# Refining a helical minibinder against a Vagococcus DUF1617 protein

The starting design is an 81-residue minibinder whose two helices, joined by a short loop, lie across a mostly helical face of its target, a DUF1617 family protein from Vagococcus.

Target sequence: MLTFKNSELAPVINFLTDVPLKGRTSRGRTKLVMVLSLKHQELMEDIEELKKEVGIDESLSDEEQAIPENQEKIENYNREFRQLLSEEASANFDEYSQFLEHLITGLHACEVEFSGQDSLIYDKVLDQLEQEKEGKE

Starting binder sequence: MEEEEEKKLEKKQEKFLKMLKAVIEFMEFLMYNYDFDGGMFNLMDRFAKMRNKILKRFIEMDEEFEEEEEEEEERRRRRRR

Modelled complex:
């Protein structure tokens, strides 16, 4: 299982989309983006469920939303939402395990310089892929 | 697979990857940097629906590619005889 925080799914997908890769490494990146995008879809569904549980009514006008009772609901939603984003998501890559070695090798060989947040994302992605490869051996 | 067919498929996949990235980046900006209010809920819902359509098409293209690759490998195996 590849593990990321819910807040990390979009940055990881965006990073993977931009990294210059070729051949089987690029195909492996495509599979990984697909798997992580499905987890991102699950997060969006969890957010919709959270809205229902809190009682958010998206059909209300801005004026209606501004009354204190509705503002309290929005505040509760925002609190729960940030907690949801801090939770971990586990993505199953077993179906595409044949690409693990190609991805690890290709990402290590990547000549693009990463800075700032991209460097942290790169390290996290490689750590997860390498842990998954070791767990399968 | 012929080099021209592979390049055509890669270009199609690259286009959908860029669209997916653009939608997800905007959703990320909204989710992480602003508290939701009434207007933001509606905007987020529209982008989530757009993302789902793009992802569905992307998965379909990937499945078609894998099916074509399996068929080509089978033909190569038969020709060696």
């Amino acid at each position: 299982m590849l593990t990321f925080k819910n807040s990390e799914l979009a940055p990881v997908i965006n990073f993977l989309t931009d990294v210059p890769l070729k051949g089987r490494t690029s195909r492996g990146r495509t599979k990984l983006v697909m798997v992580l995008s499905l987890k991102h879809q699950e997060l969006m569904e969890d957010i919709e469920e959270l809205k229902k549980e809190v009682g958010i009514d998206e059909s209300l006008s801005d004026e209606e939303q501004a009354i204190p009772e509705n503002q309290e609901k929005i505040e509760n939603y925002n609190r729960e939402f940030r907690q949801l984003l801090s939770e971990e998501a586990s993505a199953n890559f077993d179906e595409y395990s044949q690409f693990l070695e190609h991805l690890i090798t290709g990402l290590h060989a990547c000549e693009v310089e990463f800075s700032g947040q991209d460097s942290l994302i790169y390290d996290k992605v490689l750590d997860q892929l390498e842990q998954e490869k070791e767990g399968k051996e | 697979m012929e080099e021209e067919e592979e390049k055509k498929l890669e270009k199609k996949q690259e286009k959908f990857l860029k669209m997916l990235k653009a939608v997800i980046e905007f959703m990320e900006f909204l989710m992480y940097n602003y508290d939701f209010d009434g207007g933001m809920f509606n905007l987020m819902d529209r982008f989530a629906k757009m993302r789902n359509k793009i992802l569905k098409r992307f998965i379909e293209m990937d499945e078609e590619f894998e099916e074509e690759e399996e068929e080509e490998e089978e033909r190569r195996r038969r020709r060696r005889r």

In the binder's first helix, Ile24, Met27 and Met31 cover a strip running from target Ala10 and Ile13 to His40, Met44 and Phe81. In its second helix, Phe41 sits near a target loop, Leu55, Phe58 and Ile59 follow the target helix bearing Met34, and Asp62, Glu66 and Glu69 meet the positive charges of target Arg27 and Lys31.

All structures and outcomes here are computed predictions, untested by experiment. Each round makes one or more swaps in the running best, and only an improvement is carried forward.

## Round 1: Phe41Met

From the prediction, it seems that the Phe41Met variant binds the target far more strongly than the starting design. Early in the second helix, phenylalanine lay against target Lys51, Ile56, Glu58 and Tyr77, whereas methionine keeps only Glu58. Elsewhere, binder Glu10, Leu17 and Met31 gain contacts, so the flexible side chain may let the whole binder settle better. The swap is kept.

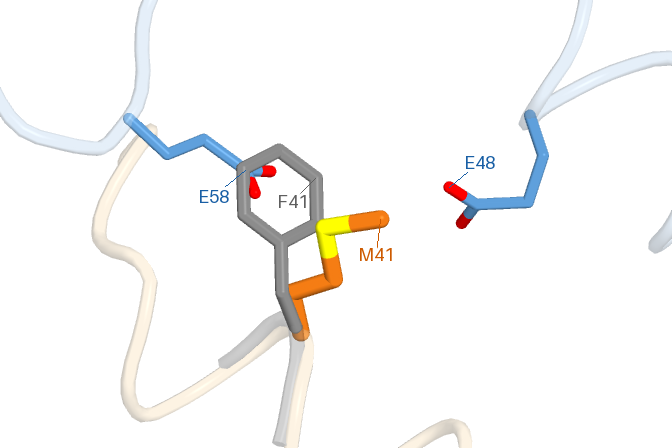
Phe41Met, with the old binder laid onto the new pose, the old side chain in gray, the new in orange, and target Glu48 and Glu58 in blue. Dashes in these pictures mark polar contacts in a single prediction; the discussion ignores those that don't recur across predictions.

## Round 2: Glu10Leu/Tyr32Phe

With Glu10Leu/Tyr32Phe in place, predicted binding is weaker than for the running best. In the first helix, Leu10 cannot make glutamate's hydrogen bond to the backbone of target Gly23, and Phe32 keeps target Leu85 but loses Phe81. Either loss could be responsible, and both swaps are dropped.

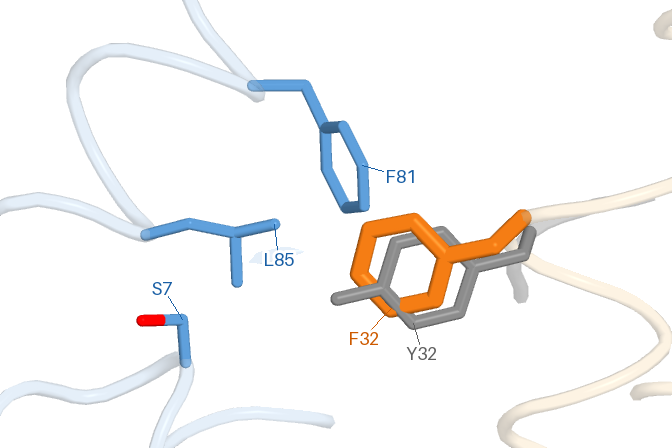
Tyr32Phe beside target Ser7, Phe81 and Leu85.

## Round 3: Asp45Ser

The Asp45Ser variant, modelled in complex with the target, is seemingly a weaker binder. This second-helix aspartate had no steady partner, while serine hydrogen-bonds to target Glu48 and Lys51. The local contacts therefore do not explain the result, although binder Glu10 and Glu28 lose hydrogen bonds farther away.

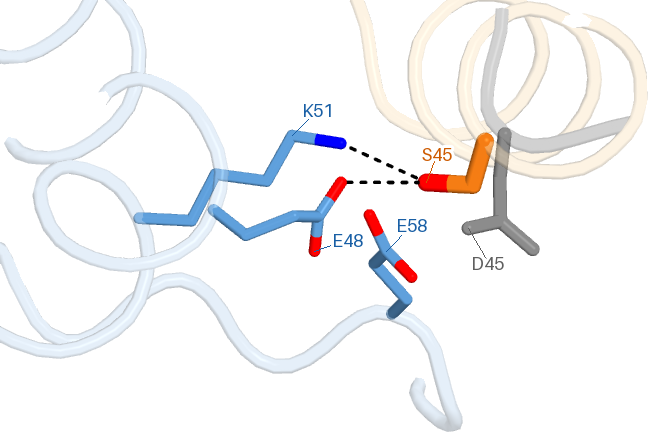
Asp45Ser near target Glu48, Lys51 and Glu58, with the old binder overlaid on the new pose.

## Round 4: Tyr34Gly

According to the prediction, Tyr34Gly makes the binder worse at holding the target. The loop tyrosine rested on target Lys51, Glu58 and Tyr77 and hydrogen-bonded to that glutamate. Glycine has no side chain to do either job, and it may also loosen the loop.

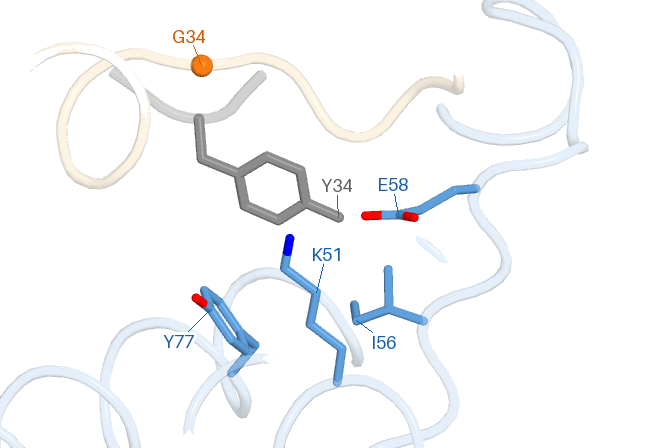
Tyr34Gly with target Lys51, Ile56, Glu58 and Tyr77.

## Round 5: Glu28Met

When Glu28Met is introduced into the running best, predicted binding is weakened. From the first helix, glutamate touched target Ala10 and hydrogen-bonded to target His40. Methionine covers target Ala10 and Pro11 but forfeits the bond, suggesting that nonpolar contact is a poor substitute for a polar tip here.

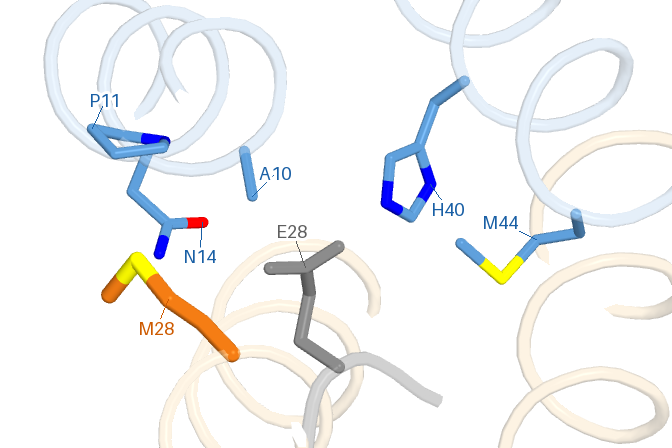
Glu28Met among target Ala10, Pro11, Asn14, His40 and Met44.

## Round 6: Met31Glu/Phe36Leu

In the model, it seems that the Met31Glu/Phe36Leu variant binds far less strongly than the running best. Binder Met31 nestled among target Met44, Ile47, Phe81 and Leu85, a hydrophobic patch that glutamate only grazes. In the binder's loop, Leu36 loses the ring's contacts with target Ile56, Ile74 and Tyr77. A charge in oily surroundings and a smaller loop residue are both plausible costs, but their shares cannot be separated.

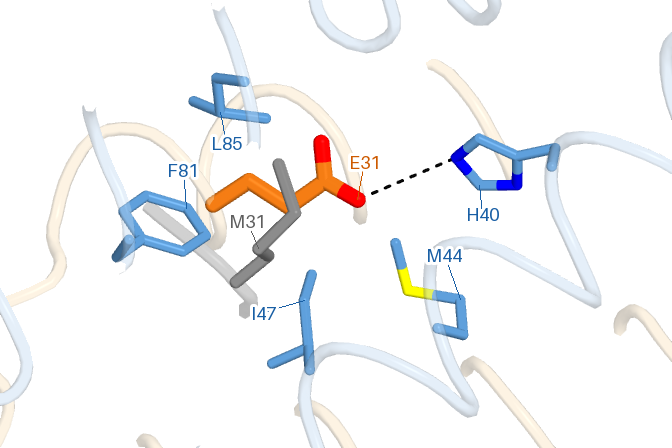
Met31Glu with target His40, Met44, Ile47, Phe81 and Leu85.

## Round 7: Leu20Arg

With Leu20Arg in place, binding is expected to be far weaker than for the running best. This first-helix leucine only brushed target Val33 and Ser37, yet the arginine variant cannot be placed reliably on the target. A long, charged side chain may not fit there, though there are no dependable new contacts to confirm this.

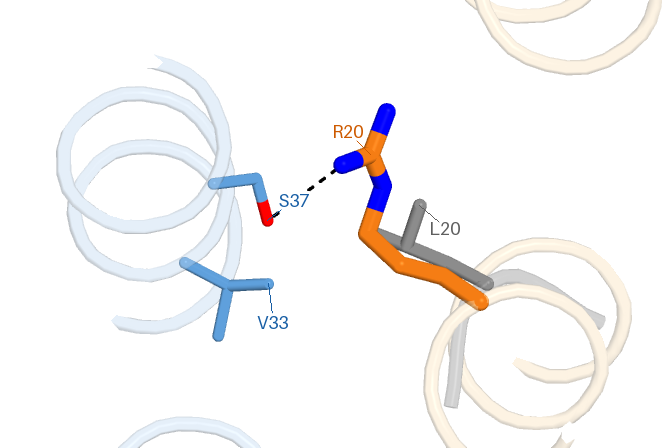
Leu20Arg near target Val33 and Ser37.

## Round 8: Gln13Leu/Ile24Phe

Modelled with the target, the Gln13Leu/Ile24Phe variant is seemingly a much weaker binder. In the first helix, Leu13 gives up glutamine's contact with target Thr30, while Phe24 keeps target Ala10, Ile13 and His40 and adds Ser37. Nearby, binder Glu28 loses its hydrogen bond and Met31 some of its packing. The ring may wedge its neighbours away, but the other swap could also contribute.

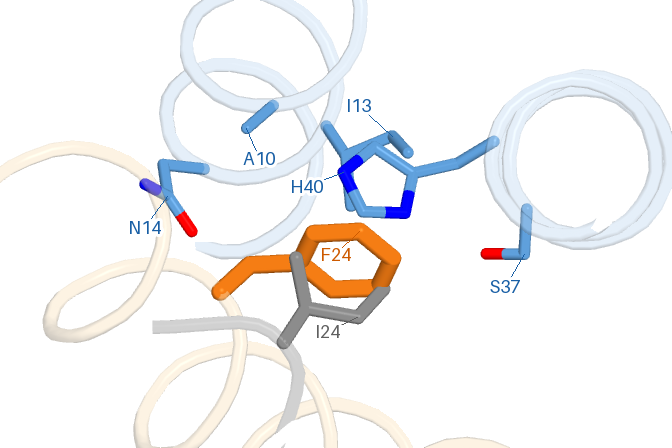
Ile24Phe among target Ala10, Ile13, Asn14, Ser37 and His40.

## Round 9: Arg51Ala

According to the prediction, Arg51Ala leaves the binder worse at holding the target. Arginine reached from the second helix to hydrogen-bond with target His40 and lie along Gln41. Alanine scarcely meets that glutamine and is probably too short for the gap.

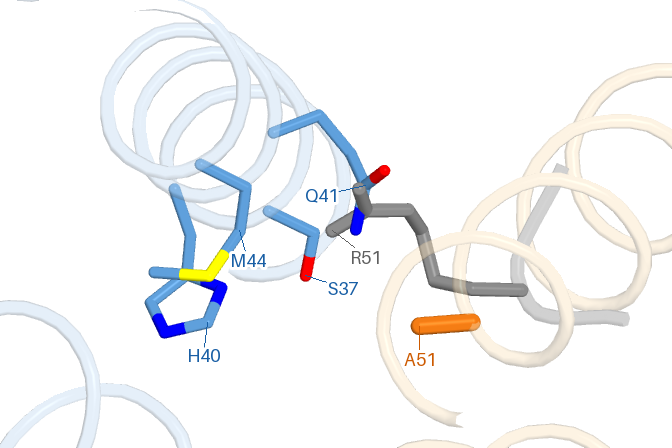
Arg51Ala facing target Ser37, His40, Gln41 and Met44.

## Round 10: Gly38Ile

When Gly38Ile is introduced into the running best, predicted binding is improved. At the start of the second helix, glycine offered only a hydrogen bond between its backbone and that of target Glu58. Isoleucine sits against target Glu58, Gln65 and Ile74, and its backbone bonds to Gln65. The branched side chain plausibly fills unused space. Meanwhile, binder Glu28 switches its hydrogen bond from target His40 to Asn14. The swap joins Phe41Met in the running best.

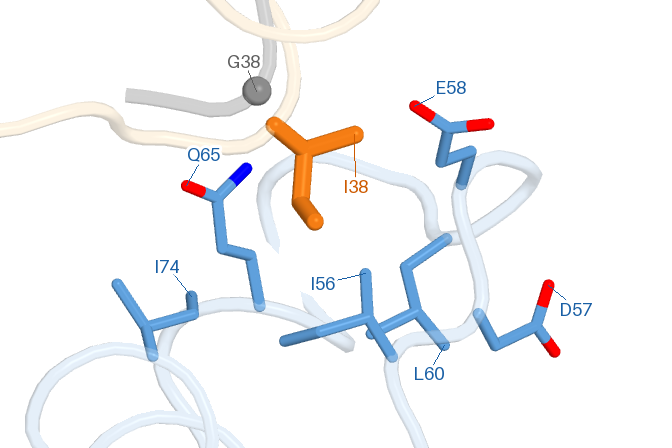
Gly38Ile near target Glu58, Leu60, Gln65 and Ile74, with the old binder overlaid on the new pose.

## Round 11: Lys21Gly/Glu66Asp

It seems from the computation that the Lys21Gly/Glu66Asp variant binds more strongly than the running best. Binder Lys21 lay over target Asn14, Thr17 and Asp18, forming a salt bridge with the last, and glycine gives up nearly all of this. Binder Asp66 preserves the salt bridges to target Arg27 and Lys31.

Removing the lysine may let the first helix approach more closely, since binder Leu17 now meets target Thr17 and Arg29, and the backbone of binder Glu25 bonds to target Asn14. Neither swap can be credited alone, and both are carried forward.

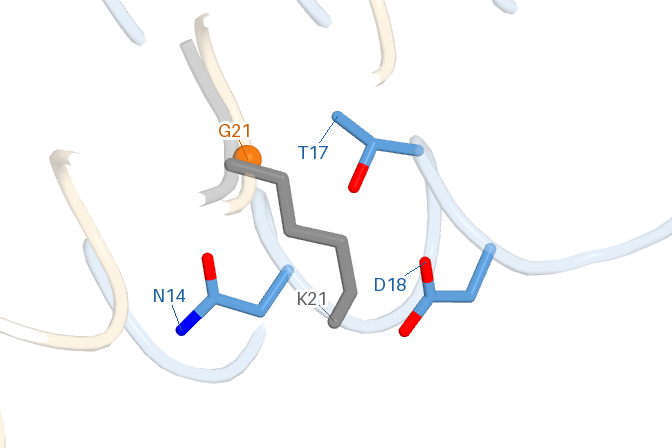
Lys21Gly beside target Asn14, Thr17 and Asp18.

## Round 12: Asp45Met

With Asp45Met in place, modelled binding is weaker than for the running best. Binder Asp45 by now forms a salt bridge with target Lys51, despite lying near the like charges of target Glu48 and Glu58. Methionine rests on Glu48 but sacrifices the bridge, and binder Tyr32, Asp35 and Phe36 lose polar contacts. As serine also fared worse, the negative charge may help position this end of the binder.

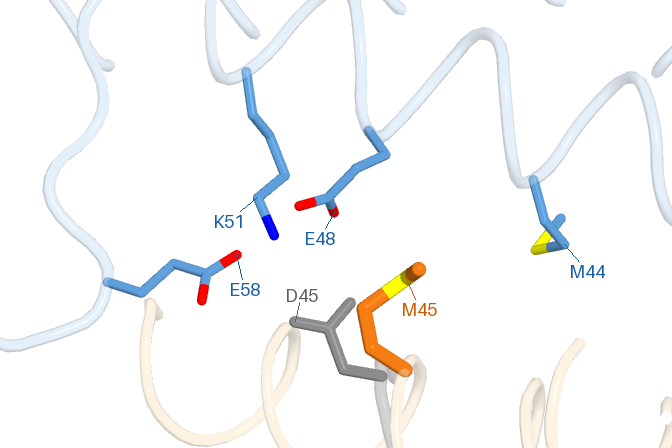
Asp45Met with target Met44, Glu48, Lys51 and Glu58.

## Round 13: Lys18Gln/Arg57Pro

The Lys18Gln/Arg57Pro variant, modelled in complex, is seemingly a far weaker binder. Neither original residue held a steady target contact, yet the variant has no trustworthy docked arrangement. Proline lacks the backbone hydrogen needed for helical bonding, so disruption of the second helix is the likelier cause, although this pairing does not isolate it.

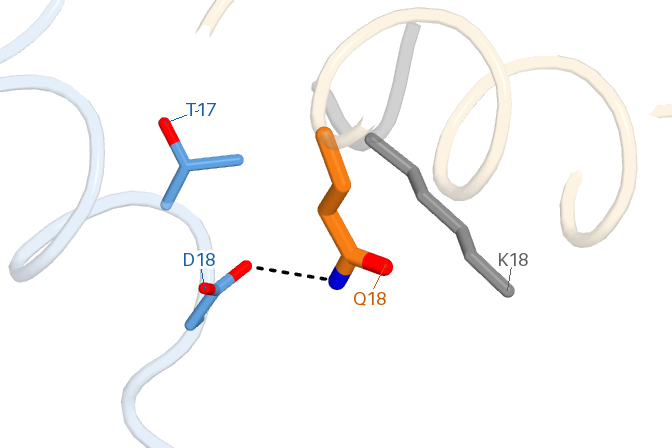
Lys18Gln near target Thr17 and Asp18.

## Round 14: Glu28Leu/Asn52Thr

According to the prediction, Glu28Leu/Asn52Thr makes the binder worse at holding the target. Binder Leu28 still covers target Ala10 and Pro11 but cannot hydrogen-bond to Asn14. Binder position 52 only skims target Gln41, before and after. The resemblance to Glu28Met points tentatively to the lost polar group.

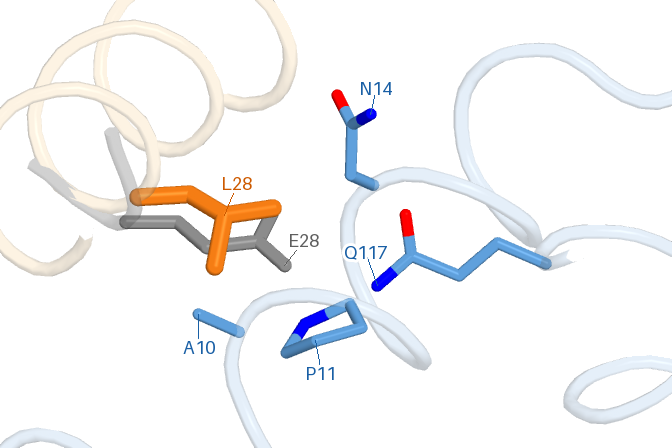
Glu28Leu with target Ala10, Pro11, Asn14 and Gln117.

## Round 15: Glu25His/Arg51Leu

When Glu25His/Arg51Leu is introduced, predicted binding is left essentially unchanged. Binder position 25 bonds to target Asn14 through its backbone, which histidine does too. Binder Leu51 loses arginine's hydrogen bonds to target Ser37 and Gln41, but binder Asn52 picks up a bond to Gln41. That compensation may explain why this pair is tolerated when Arg51Ala was not. The running best stays as it is.

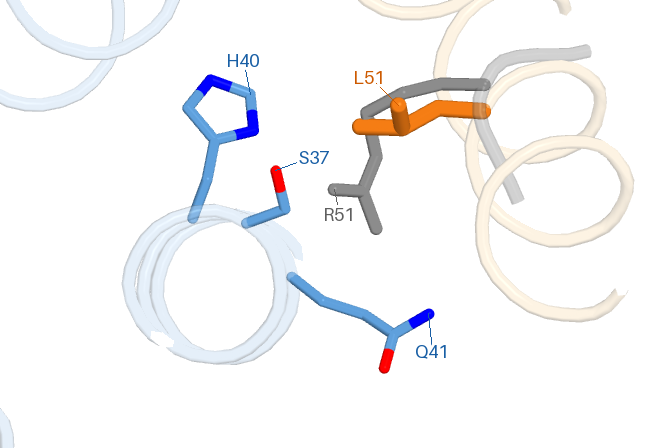
Arg51Leu facing target Ser37, His40 and Gln41.

## Round 16: Asn52Lys

In the model, it seems that the Asn52Lys variant binds about as strongly as the running best. The longer side chain makes fuller contact from the second helix to target Gln41, while binder Met27, Met41 and Ala48 each lose some packing. These changes may cancel, and the swap is not kept.

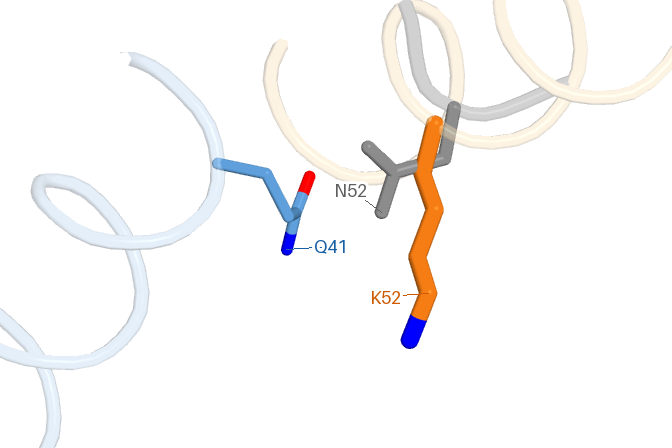
Asn52Lys beside target Gln41.

## Round 17: Phe65Val

With Phe65Val in place, computed binding is about the same as for the running best. Late in the second helix, both side chains lean on target Arg27, so this contact apparently needs no aromatic ring. Phenylalanine stays.

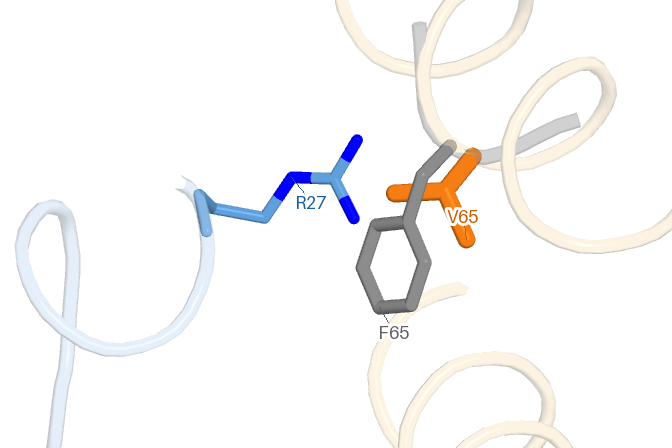
Phe65Val beside target Arg27.

## Round 18: Ile24Trp/Ala48Lys

Modelled with the target, the Ile24Trp/Ala48Lys variant is seemingly a weaker binder. Tryptophan adds target Asn14 and Ser37 to isoleucine's contacts, and lysine keeps target Met44 while forming a salt bridge with target Glu48. However, binder Glu25 and Arg51 lose their hydrogen bonds to the very residues that tryptophan now reaches. As in round 8, crowding by a ring is plausible but unproven.

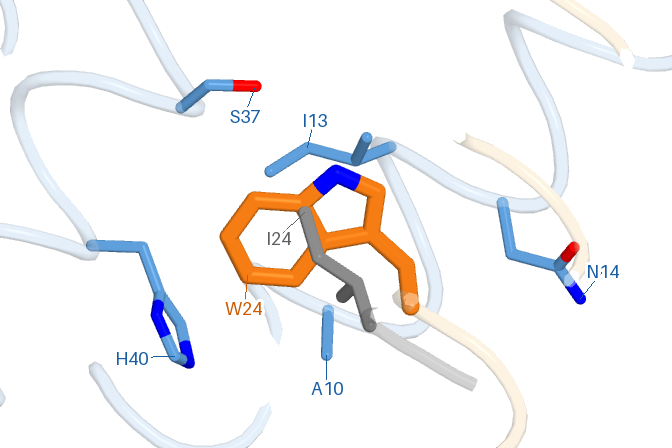
Ile24Trp among target Ala10, Ile13, Asn14, Ser37 and His40.

## Round 19: Met27Leu

According to the prediction, Met27Leu makes the binder far worse at holding the target. From the first helix, methionine spanned target His40 and Met44, whereas leucine reaches only His40. A longer, unbranched chain seems to suit this site, though the lost contact hardly explains so large an effect.

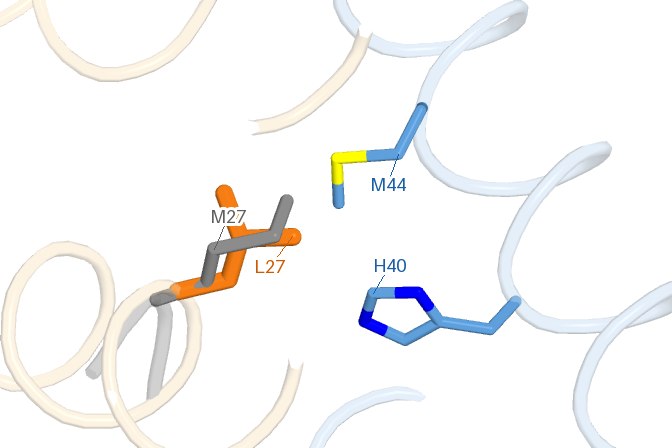
Met27Leu with target His40 and Met44.

## What this target wants from a binder

The best design overall is Lys21Gly/Gly38Ile/Phe41Met/Glu66Asp. It has a confidently modelled interface and is predicted to bind far better than the start.

Final binder sequence: MEEEEEKKLEKKQEKFLKMLGAVIEFMEFLMYNYDFDIGMMNLMDRFAKMRNKILKRFIEMDEEFDEEEEEEEERRRRRRR

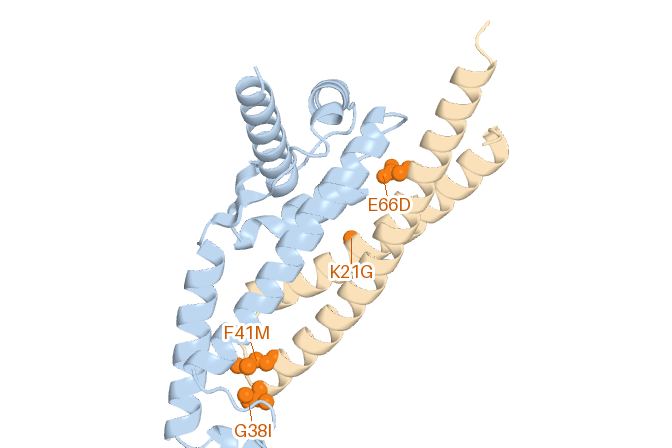
The whole final complex, with the target in pale blue, the binder in pale orange and the side chains that differ from the start as orange spheres.

The predictions favor closely fitted hydrophobic side chains on the binder's first helix: Ile24 against target Ala10 and Ile13, Met27 across target His40 and Met44, and Met31 on target Met44 and Phe81. Among these, only Met27 was tested alone. Beside them, binder position 28 does best with a hydrogen-bonding glutamate.

Around the binder's loop, the predictions favor keeping Tyr34, placing a branched hydrophobic residue at 38 and using flexible methionine at 41. Glycine at 21 is favored in company with Asp66. Along the second helix, they favor aspartate at 45 and more reach than alanine offers at 51. Binder Leu55, Phe58 and Ile59 cover the target helix, and acidic residues at 62, 66 and 69 complement target Arg27 and Lys31, though no round tests the need for either feature. Binder positions 25, 52 and 65 appear more forgiving.

The predictions argue against arginine at 20, nonpolar replacements at 28 and leucine at 27. Less certainly, because the swaps came in pairs, they also argue against large rings at 24, a charge at 31, a smaller residue at 36 and proline within the second helix.